# Reading an antibody interface on a thioredoxin family protein

The target, a thioredoxin family protein from Bacteroidota: MTTEMLQLTLDATASSKAILVYFFSDHCAPCQSLRPKVDALLKEEFPQMKLMLIDSEKHPEVTAHFQVFANPTLLVYFEGHEHYRLSKYVSIPQLETAVERPYSLLFDN

The starting antibody Fv: VH: QVQLQQSGGGLVQPGGSMKIFCAASGFTNFPHRMDWVRQSPEKGLEWVAEIRKNYDNIETYYAESVKGRFTITRDDSKSRMSLQMNSLRAEDTGIYYCSGKQGRQIYWGQGTTVTVSS VL: DIQLTQTPLSLPVSLGDQASISCRSSQSVVSSYSSNSLHWYLQKPGQSPKLLIYKASNRASGVPDRFSGSGSGTDFTLKISSVEAEDLGVYFCSQRLSGLTFGGGTKLEIK

Predicted complex (target, then binder):
Amino acid sequence: MTTEMLQLTLDATASSKAILVYFFSDHCAPCQSLRPKVDALLKEEFPQMKLMLIDSEKHPEVTAHFQVFANPTLLVYFEGHEHYRLSKYVSIPQLETAVERPYSLLFDN
Amino acid sequence: QVQLQQSGGGLVQPGGSMKIFCAASGFTNFPHRMDWVRQSPEKGLEWVAEIRKNYDNIETYYAESVKGRFTITRDDSKSRMSLQMNSLRAEDTGIYYCSGKQGRQIYWGQGTTVTVSS
Amino acid sequence: DIQLTQTPLSLPVSLGDQASISCRSSQSVVSSYSSNSLHWYLQKPGQSPKLLIYKASNRASGVPDRFSGSGSGTDFTLKISSVEAEDLGVYFCSQRLSGLTFGGGTKLEIK
């Protein structure tokens, strides 16, 4: 079954040069703590990378489609392909390292 | 070679207006974050304005001393940034540098002198 | 606004000396994602500033190993292990956590 949110997410990942899909829930305290850090990191270091937020509890069809089994989960997409994913124990330095090289090739070269 | 080339500047009377420009060459893409920084003997290096392009969004920020008088704009298709300066004062006198962030590098233009004097 | 205070204002050296320059901020310059938003520049006479150190301790491309940065939060240090003639000029720290501000500069000059 394709919902409006699933279709929007599929369209965004397929059409964006760089997009981070952030899966969260209101019951996930680590998600709430991590989210402003991710937002600040992208705005300062990766400004052309889009951030898309998915509430896992409101959109279980999206989590099922992307095989997301934990919150937080961050999917790193470049040019329509999942390049990397981080779940549960998300580290800002690890995310930065994963994004930096492909992002630079697309936007800073 | 990658460089920021500035143009404009010169002498202007108090209360006058002037526009200065910063053009990028050798970059694949115009830097997403661009700044104007001015330098004077009295104040040293003083940030003036910032313009950045996020995904689908352009944000501008101004030093309190220039808010309402200066306007920073960018035209990415021409790889150019400009600073419109209105209601100029003697204290705006200085060397104006543009600066751009590309990855972990920060590039500076050569500077252009703006002199506000009667 | 975050003030940056550099010491010393002038640092006379002999070539080959070690040099140490301090930058202190009025507030923490640690970003919400735990990065120090503190950078070091060198401005040689008649030139624009050039980036030496970004995020407190990372050398910019092409910067020699004799330059190192350290510190966190509010207290930062730039060290030059063995001063060469090309290192002379004015050193500035800057922060970009809240706006962009610069220290007053430290002039590195020959005794």
């Amino acid at each position: 079954m394709t919902t409006e949110m699933l279709q929007l997410t599929l369209d965004a990942t397929a059409s964006s040069k760089a997009i981070l899909v952030y899966f969260f829930s209101d019951h996930c305290a680590p998600c709430q703590s991590l989210r402003p850090k991710v937002d600040a990191l992208l705005k300062e270091e990766f400004p052309q990378m889009k951030l898309m937020l998915i509430d896992s509890e409101k959109h279980p069809e999206v989590t099922a489609h992307f095989q997301v089994f934990a919150n937080p989960t961050l999917l790193v997409y470049f040019e329509g392909h999942e390049h990397y994913r981080l779940s549960k124990y998300v580290s800002i330095p690890q995310l930065e390292t994963a994004v930096e090289r492909p992002y630079s090739l697309l936007f800073d070269n | 070679q990658v460089q920021l080339q500035q143009s404009g500047g010169g002498l202007v009377q108090p209360g006058g207006s002037m526009k200065i420009f910063c053009a990028a060459s050798g970059f694949t893409n115009f830097p997403h974050r661009m700044d104007w920084v001015r330098q004077s003997p009295e104040k040293g290096l003083e940030w003036v304005a910032e313009i950045r392009k996020n995904y689908d969004n352009i944000e501008t920020y101004y030093a309190e001393s220039v808010k309402g008088r200066f306007t920073i704009t960018r035209d990415d298709s021409k790889s150019r940034m400009s600073l419109q300066m209105n209601s100029l004062r003697a204290e705006d006198t200085g060397i104006y540098y543009c600066s751009g962030k590309q990855g972990r590098q920060i590039y500076w233009g050569q500077g252009t002198t703006v002199t506000v004097s009667s | 606004d975050i003030q940056l205070t550099q010491t010393p204002l002038s640092l006379p050296v002999s070539l080959g000396d070690q040099a140490s320059i301090s930058c202190r901020s009025s507030q923490s310059v640690v970003s919400s994602y735990s990065s120090n938003s503190l950078h070091w520049y060198l401005q040689k006479p008649g030139q624009s500033p050039k980036l030496l150190i970004y995020k407190a301790s990372n050398r910019a491309s092409g910067v020699p190993d004799r330059f190192s940065g350290s510190g966190s939060g509010t207290d930062f240090t730039l060290k030059i292990s063995s001063v060469e003639a090309e290192d002379l000029g004015v050193y500035f720290c800057s922060q970009r956590l809240s706006g962009l501000t610069f220290g007053g500069g430290t002039k590195l000059e020959i005794k």

The site includes a helical stretch from P36 to E45, the following loop at P47 and Q48, the acidic helix residues E96 and E100, and the tail from F107 to N109. Heavy and light chain residues carry the prefixes H: and L:, numbered sequentially along each chain, and target residues have no prefix.

All structures and binding outcomes here are computed predictions, not measurements. Each design is built on the current lead, initially the starting Fv, and compared with it.

## The heavy chain at the tail and the P47 loop

The first design, H:N29->F, is strongly disfavored by the calculation. In CDR-H1, H:N29 hydrogen bonds to the backbone of F107, and the variant has no reliable pose. Phenylalanine adds bulk and cannot donate that bond, either of which may matter.

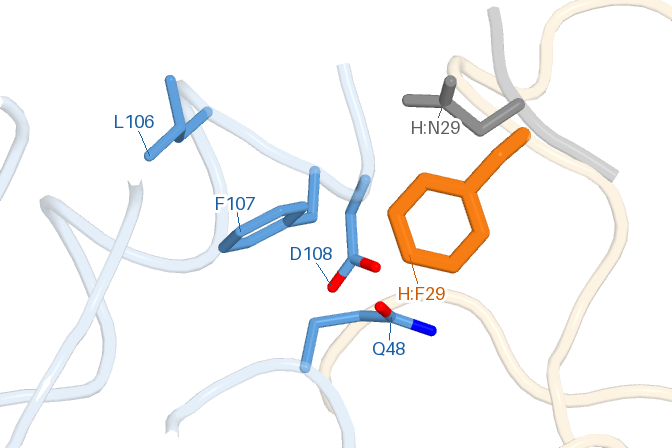
H:N29->F near L106, F107 and D108, with the old side chain gray, the new one orange and target residues blue. In every panel, a dashed line is a polar contact in that particular model; the text counts only contacts that most of the models share.

With H:R52->L, H:G103->R and H:R104->A together, predicted affinity is far lower. H:R52 in CDR-H2 forms a salt bridge with E44, while in CDR-H3 H:R104 pairs with E100 and the H:G103 backbone bonds to D108. The variant cannot be placed with confidence. Lost charge pairing is a plausible cause, but no mutation can be singled out.

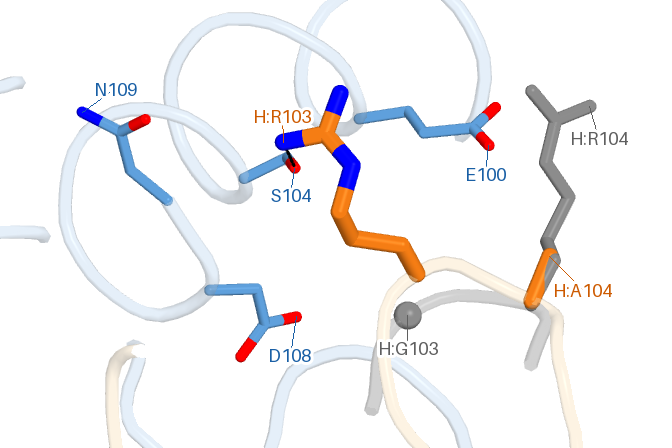
H:G103->R and H:R104->A with E100, S104, D108 and N109.

H:H32->D ranks higher and becomes the current lead. The CDR-H1 histidine rests against P47; aspartate keeps that contact and adds packing and a hydrogen bond with Q48, whose amide suits a carboxylate partner. The tail contacts also rearrange: the H:T28 and H:N29 backbones bond to N109 and H:Q102 bonds to the F107 backbone, while H:G103 loses its bond to D108. The gain may come from both regions.

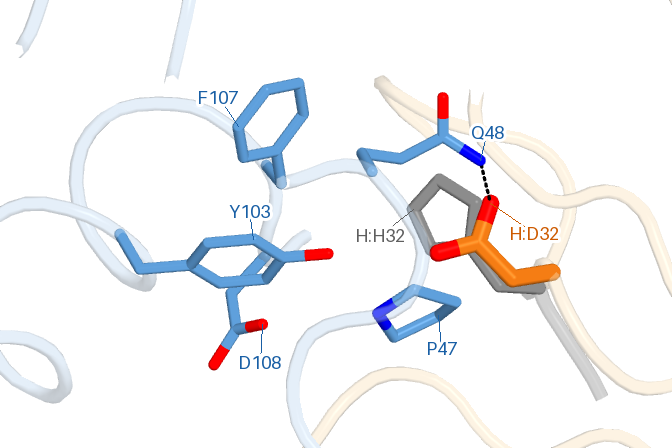
H:H32->D with P47, Q48 and F107.

The calculation strongly disfavors H:N54->L. This CDR-H2 asparagine lies against P47, and no dependable pose emerges with leucine. A hydrophobic side chain might seem suited to proline, so the contact alone does not explain the result.

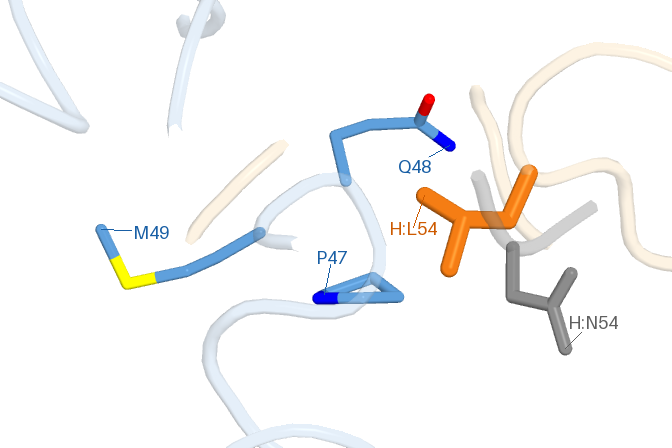
H:N54->L laid onto the earlier design's pose, beside P47, Q48 and M49.

Combining H:F27->V, H:T28->W and H:Y107->R gives a design that ranks lower. In the lead, H:F27 lies against N109, the H:T28 backbone bonds to it, and H:Y107 of CDR-H3 grazes it. None of the replacements keeps a steady target contact, and H:N29 loses its bonds to the tail. CDR-H1 appears to loosen, though the responsible mutation is unknown.

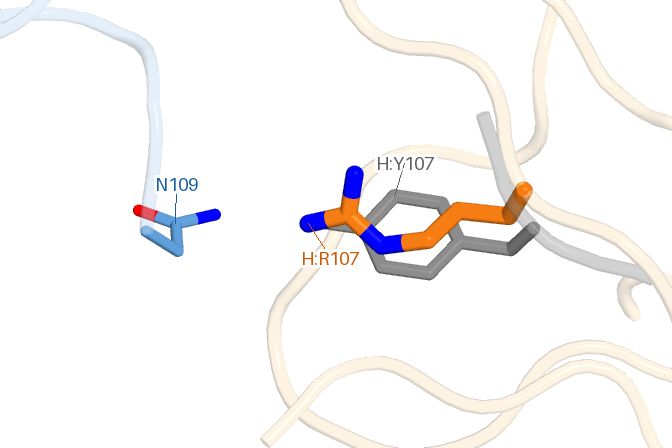
H:Y107->R near N109.

## The E44 helix and the surrounding loops

For L:Y33->R, predicted affinity is much lower. This CDR-L1 tyrosine covers A40, L41, E44, E45 and I92 and hydrogen bonds to E45. Arginine looks complementary to the glutamates, yet yields no trustworthy pose. A flexible, charged chain probably replaces the ring poorly over the nonpolar part of this patch.

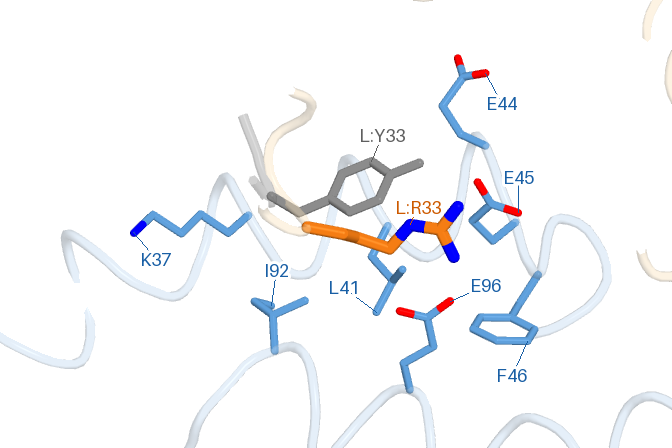
L:Y33->R laid onto the earlier design's pose, near L41, E44, E45 and I92.

H:F27->Y is disfavored by the calculation. Phenylalanine contacts N109, whereas tyrosine only brushes D108. The pose shifts: H:K101 and H:R104 gain contacts at E44 and E45, but H:T28 and H:N29 lose their hydrogen bonds to the tail. The added hydroxyl may disturb how CDR-H1 sits.

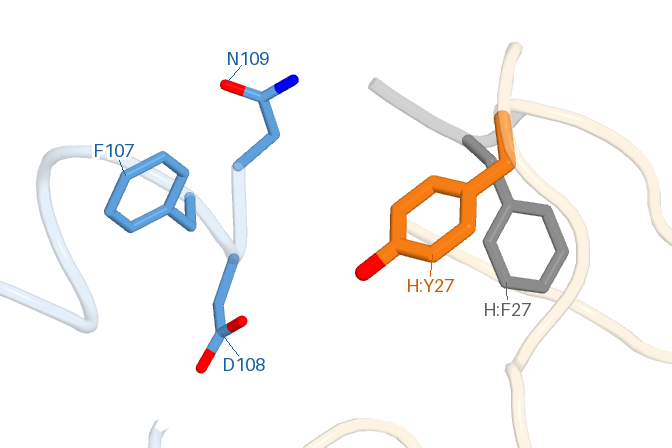
H:F27->Y with F107, D108 and N109.

The design carrying H:Q102->V ranks far lower. From CDR-H3, the glutamine hydrogen bonds to the F107 backbone; with valine, the binding mode is uncertain. A short, branched, nonpolar side chain has neither the reach nor the amide for that bond, which likely contributes.

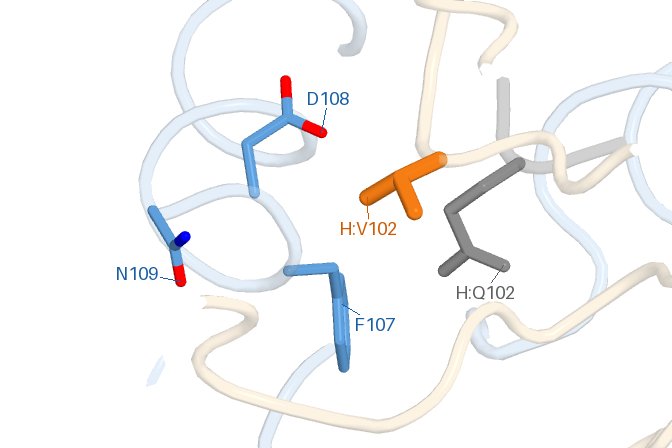
H:Q102->V with F107, D108 and N109.

Predicted affinity is lower after H:Y55->F in CDR-H2. The tyrosine lies against Q48 and K50 and makes a backbone-to-backbone hydrogen bond with P47. Phenylalanine retains only the K50 contact. H:D32 also loses its bond to Q48 and H:N29 its bonds to the tail, although H:R104 gains a salt bridge with E45. The P47 bond does not use the hydroxyl, so the effect is presumably indirect.

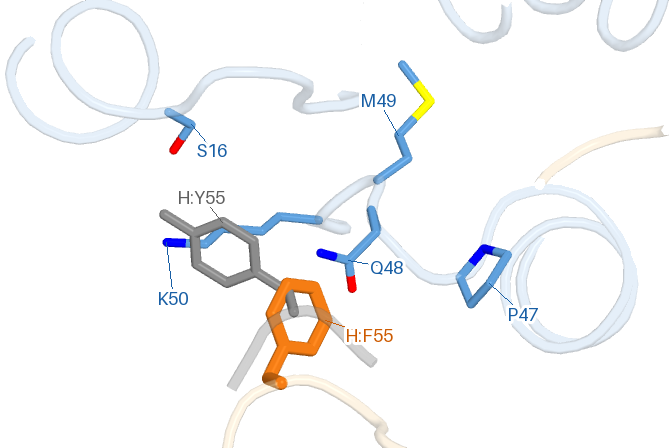
H:Y55->F with P47, Q48 and K50.

L:Y33->N is heavily disfavored by the calculation, and no convincing pose remains. Asparagine can form hydrogen bonds, but is probably too small to cover A40 and L41 while reaching E45 as tyrosine does.

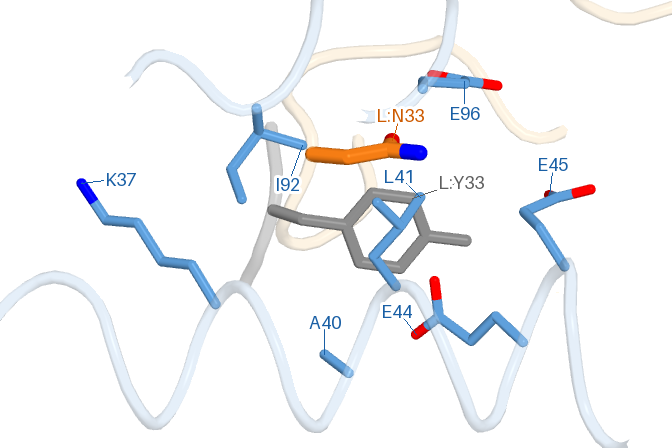
L:Y33->N with A40, L41, E44 and E45.

With L:S32->L, predicted affinity is higher, and this design takes over as the current lead. The CDR-L1 serine hardly reaches P36, K37 and A40, while leucine settles against them. Proline, alanine and the aliphatic stem of lysine offer a nonpolar surface, so better coverage likely outweighs the contact L:Y33 loses with I92.

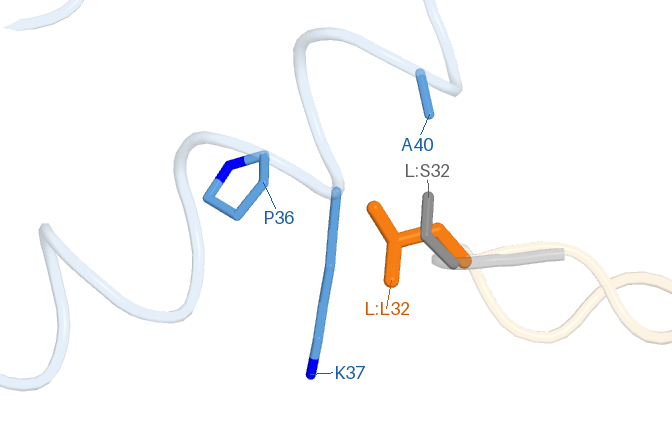
L:S32->L with P36, K37 and A40.

Together, L:L32->D, L:Y33->I and L:K55->Y rank much lower. They put a charge where leucine meets the helix, remove the ring and hydroxyl beside E45, and eliminate the CDR-L2 lysine that forms salt bridges with E45 and E96. The complex has no well-defined pose, and the separate effects cannot be untangled.

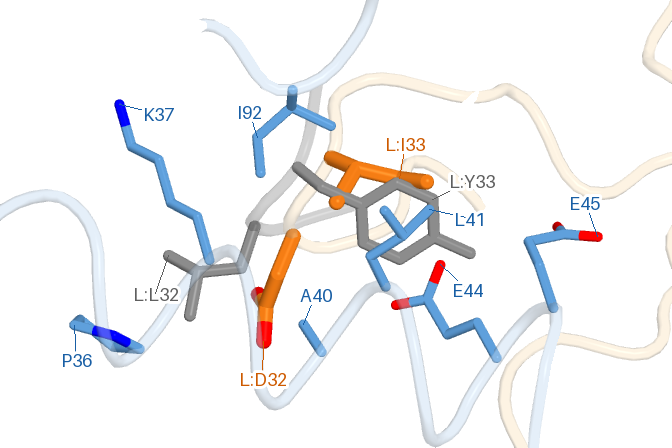
L:L32->D and L:Y33->I with P36, K37, A40, L41 and E45.

## The tail and the acidic surface

H:T28->I leaves predicted affinity about the same, so threonine stays. Both residues bond to N109 through their own backbone, which probably explains why this side-chain swap matters little.

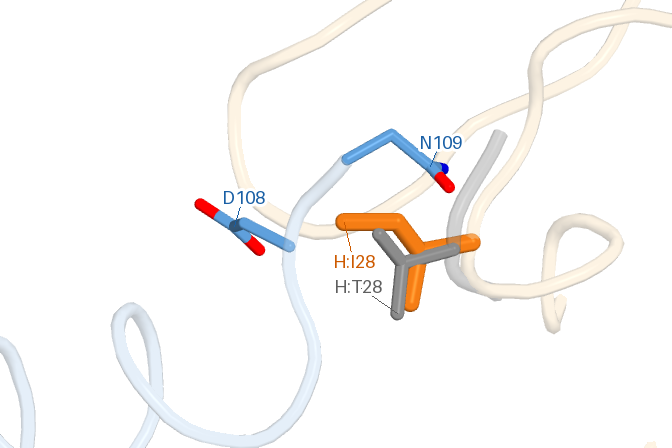
H:T28->I with D108 and N109.

Predicted affinity is far lower for H:R104->I. Isoleucine still touches E100 but cannot form arginine's salt bridge. The tail contacts reshuffle too, with the H:T28 and H:N29 backbones losing their bonds to N109. Mere contact with E100 appears to be a poor substitute for charge pairing.

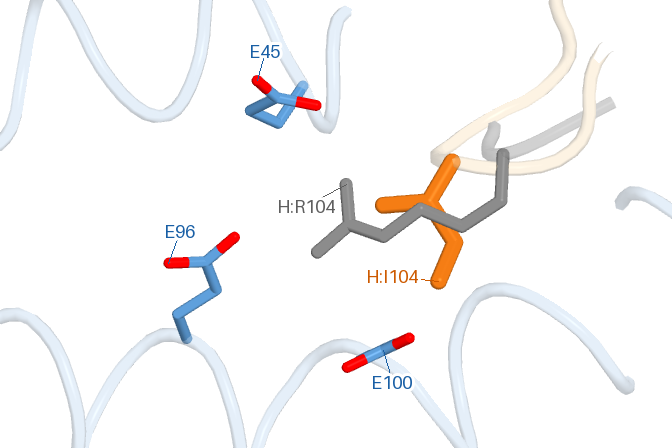
H:R104->I with E45, E96 and E100.

H:F27->H ranks lower. The smaller, more polar ring only skims N109, where phenylalanine sits against it. H:Q105 loses its tail contacts, while H:T28 and H:Q102 gain some. As with tyrosine, a polar ring seems to support this part of the interface less well.

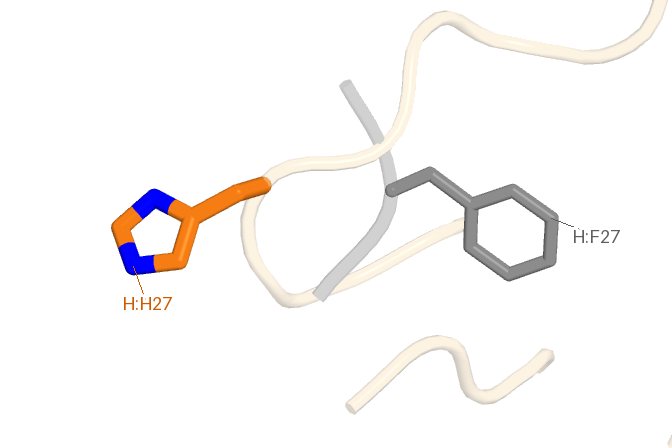
H:F27->H, with the old binder laid onto the new pose and no target residue close enough to be drawn.

The calculation rates H:R33->K about level with the current lead, which keeps arginine. Lysine preserves this CDR-H1 residue's salt bridge with E44, and also leans on E44 and bonds to its backbone. These additions bring no clear predicted benefit.

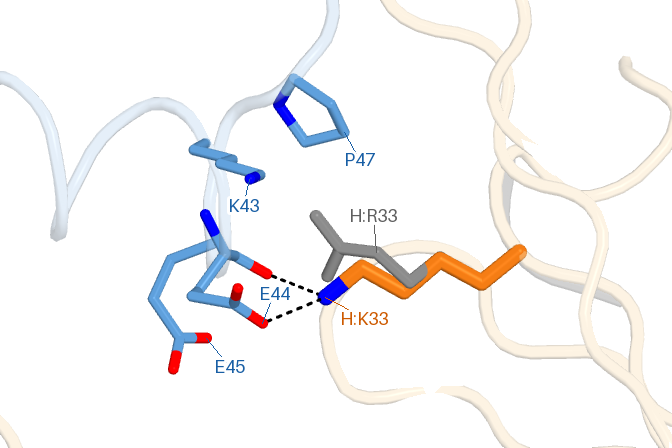
H:R33->K with K43, E44, E45 and P47.

The combination H:T28->K, H:R33->F and H:G103->T is favored by the calculation, and all of it passes into the current lead. H:K28 keeps the backbone bond to N109 and adds packing there. H:F33 gives up the salt bridge and lies against E44 and P47, while H:R52 still pairs with E44. Where glycine scarcely reaches D108, H:T103 hydrogen bonds to it and nestles against target Y103 and F107. H:K101 gains a bond to the E44 backbone, and H:Q105 loses its tail contacts. Closer packing plausibly drives the gain, but no single mutation can take the credit.

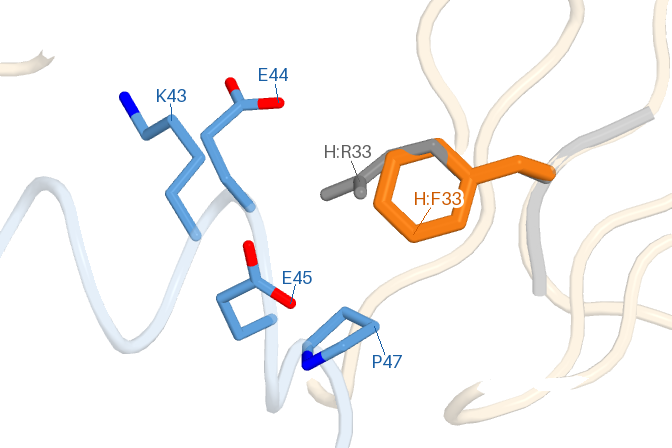
H:R33->F with K43, E44, E45 and P47.

L:Y33->F gives a lower predicted affinity. In a different pose, the ring still meets A40, L41 and E44, but the contact and hydrogen bond with E45 are gone. Alongside the arginine and asparagine results, this suggests that both ring and hydroxyl contribute.

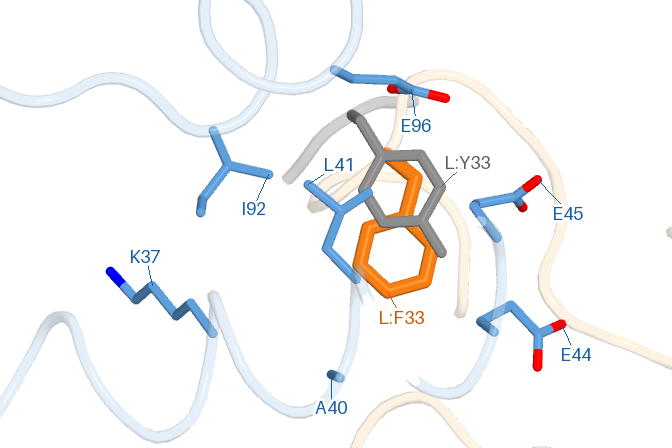
L:Y33->F, with the old binder laid onto the new pose, near A40, L41, E44 and E45.

## The whole interface

The best design carries H:T28->K, H:H32->D, H:R33->F, H:G103->T and L:S32->L. It ranks far higher than the start, and its interface is predicted with confidence.

Its sequence: VH: QVQLQQSGGGLVQPGGSMKIFCAASGFKNFPDFMDWVRQSPEKGLEWVAEIRKNYDNIETYYAESVKGRFTITRDDSKSRMSLQMNSLRAEDTGIYYCSGKQTRQIYWGQGTTVTVSS VL: DIQLTQTPLSLPVSLGDQASISCRSSQSVVSLYSSNSLHWYLQKPGQSPKLLIYKASNRASGVPDRFSGSGSGTDFTLKISSVEAEDLGVYFCSQRLSGLTFGGGTKLEIK

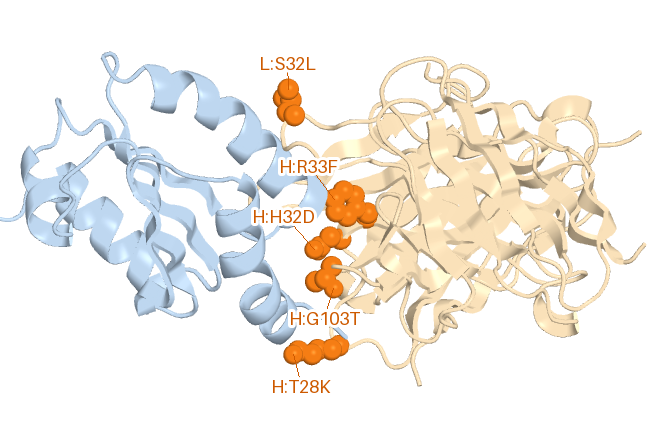
The final complex, with the target pale blue, the binder pale orange and side chains that differ from the start as orange spheres.

On the helix from P36 to E45, the predictions favor a nonpolar side chain at L:32 and tyrosine at L:33. For the glutamates, they favor a positive charge at H:104 opposite E100. The salt bridges from H:R52, H:K101 and L:K55 also persist, though none is tested alone.

At the P47 loop, the predictions favor H:D32, H:N54 and H:Y55. At the tail, they favor H:F27 and the amides H:N29 and H:Q102, which bond to the target's backbone. H:28 and H:33 allow some variation, with H:K28, H:F33 and H:T103 supported only as a set.

The mutations to avoid, according to the calculation, are those that replace these amides or H:R104 with hydrophobic residues, strip the hydroxyl from L:Y33 or H:Y55, remove the ring at L:33, or make the ring at H:27 more polar.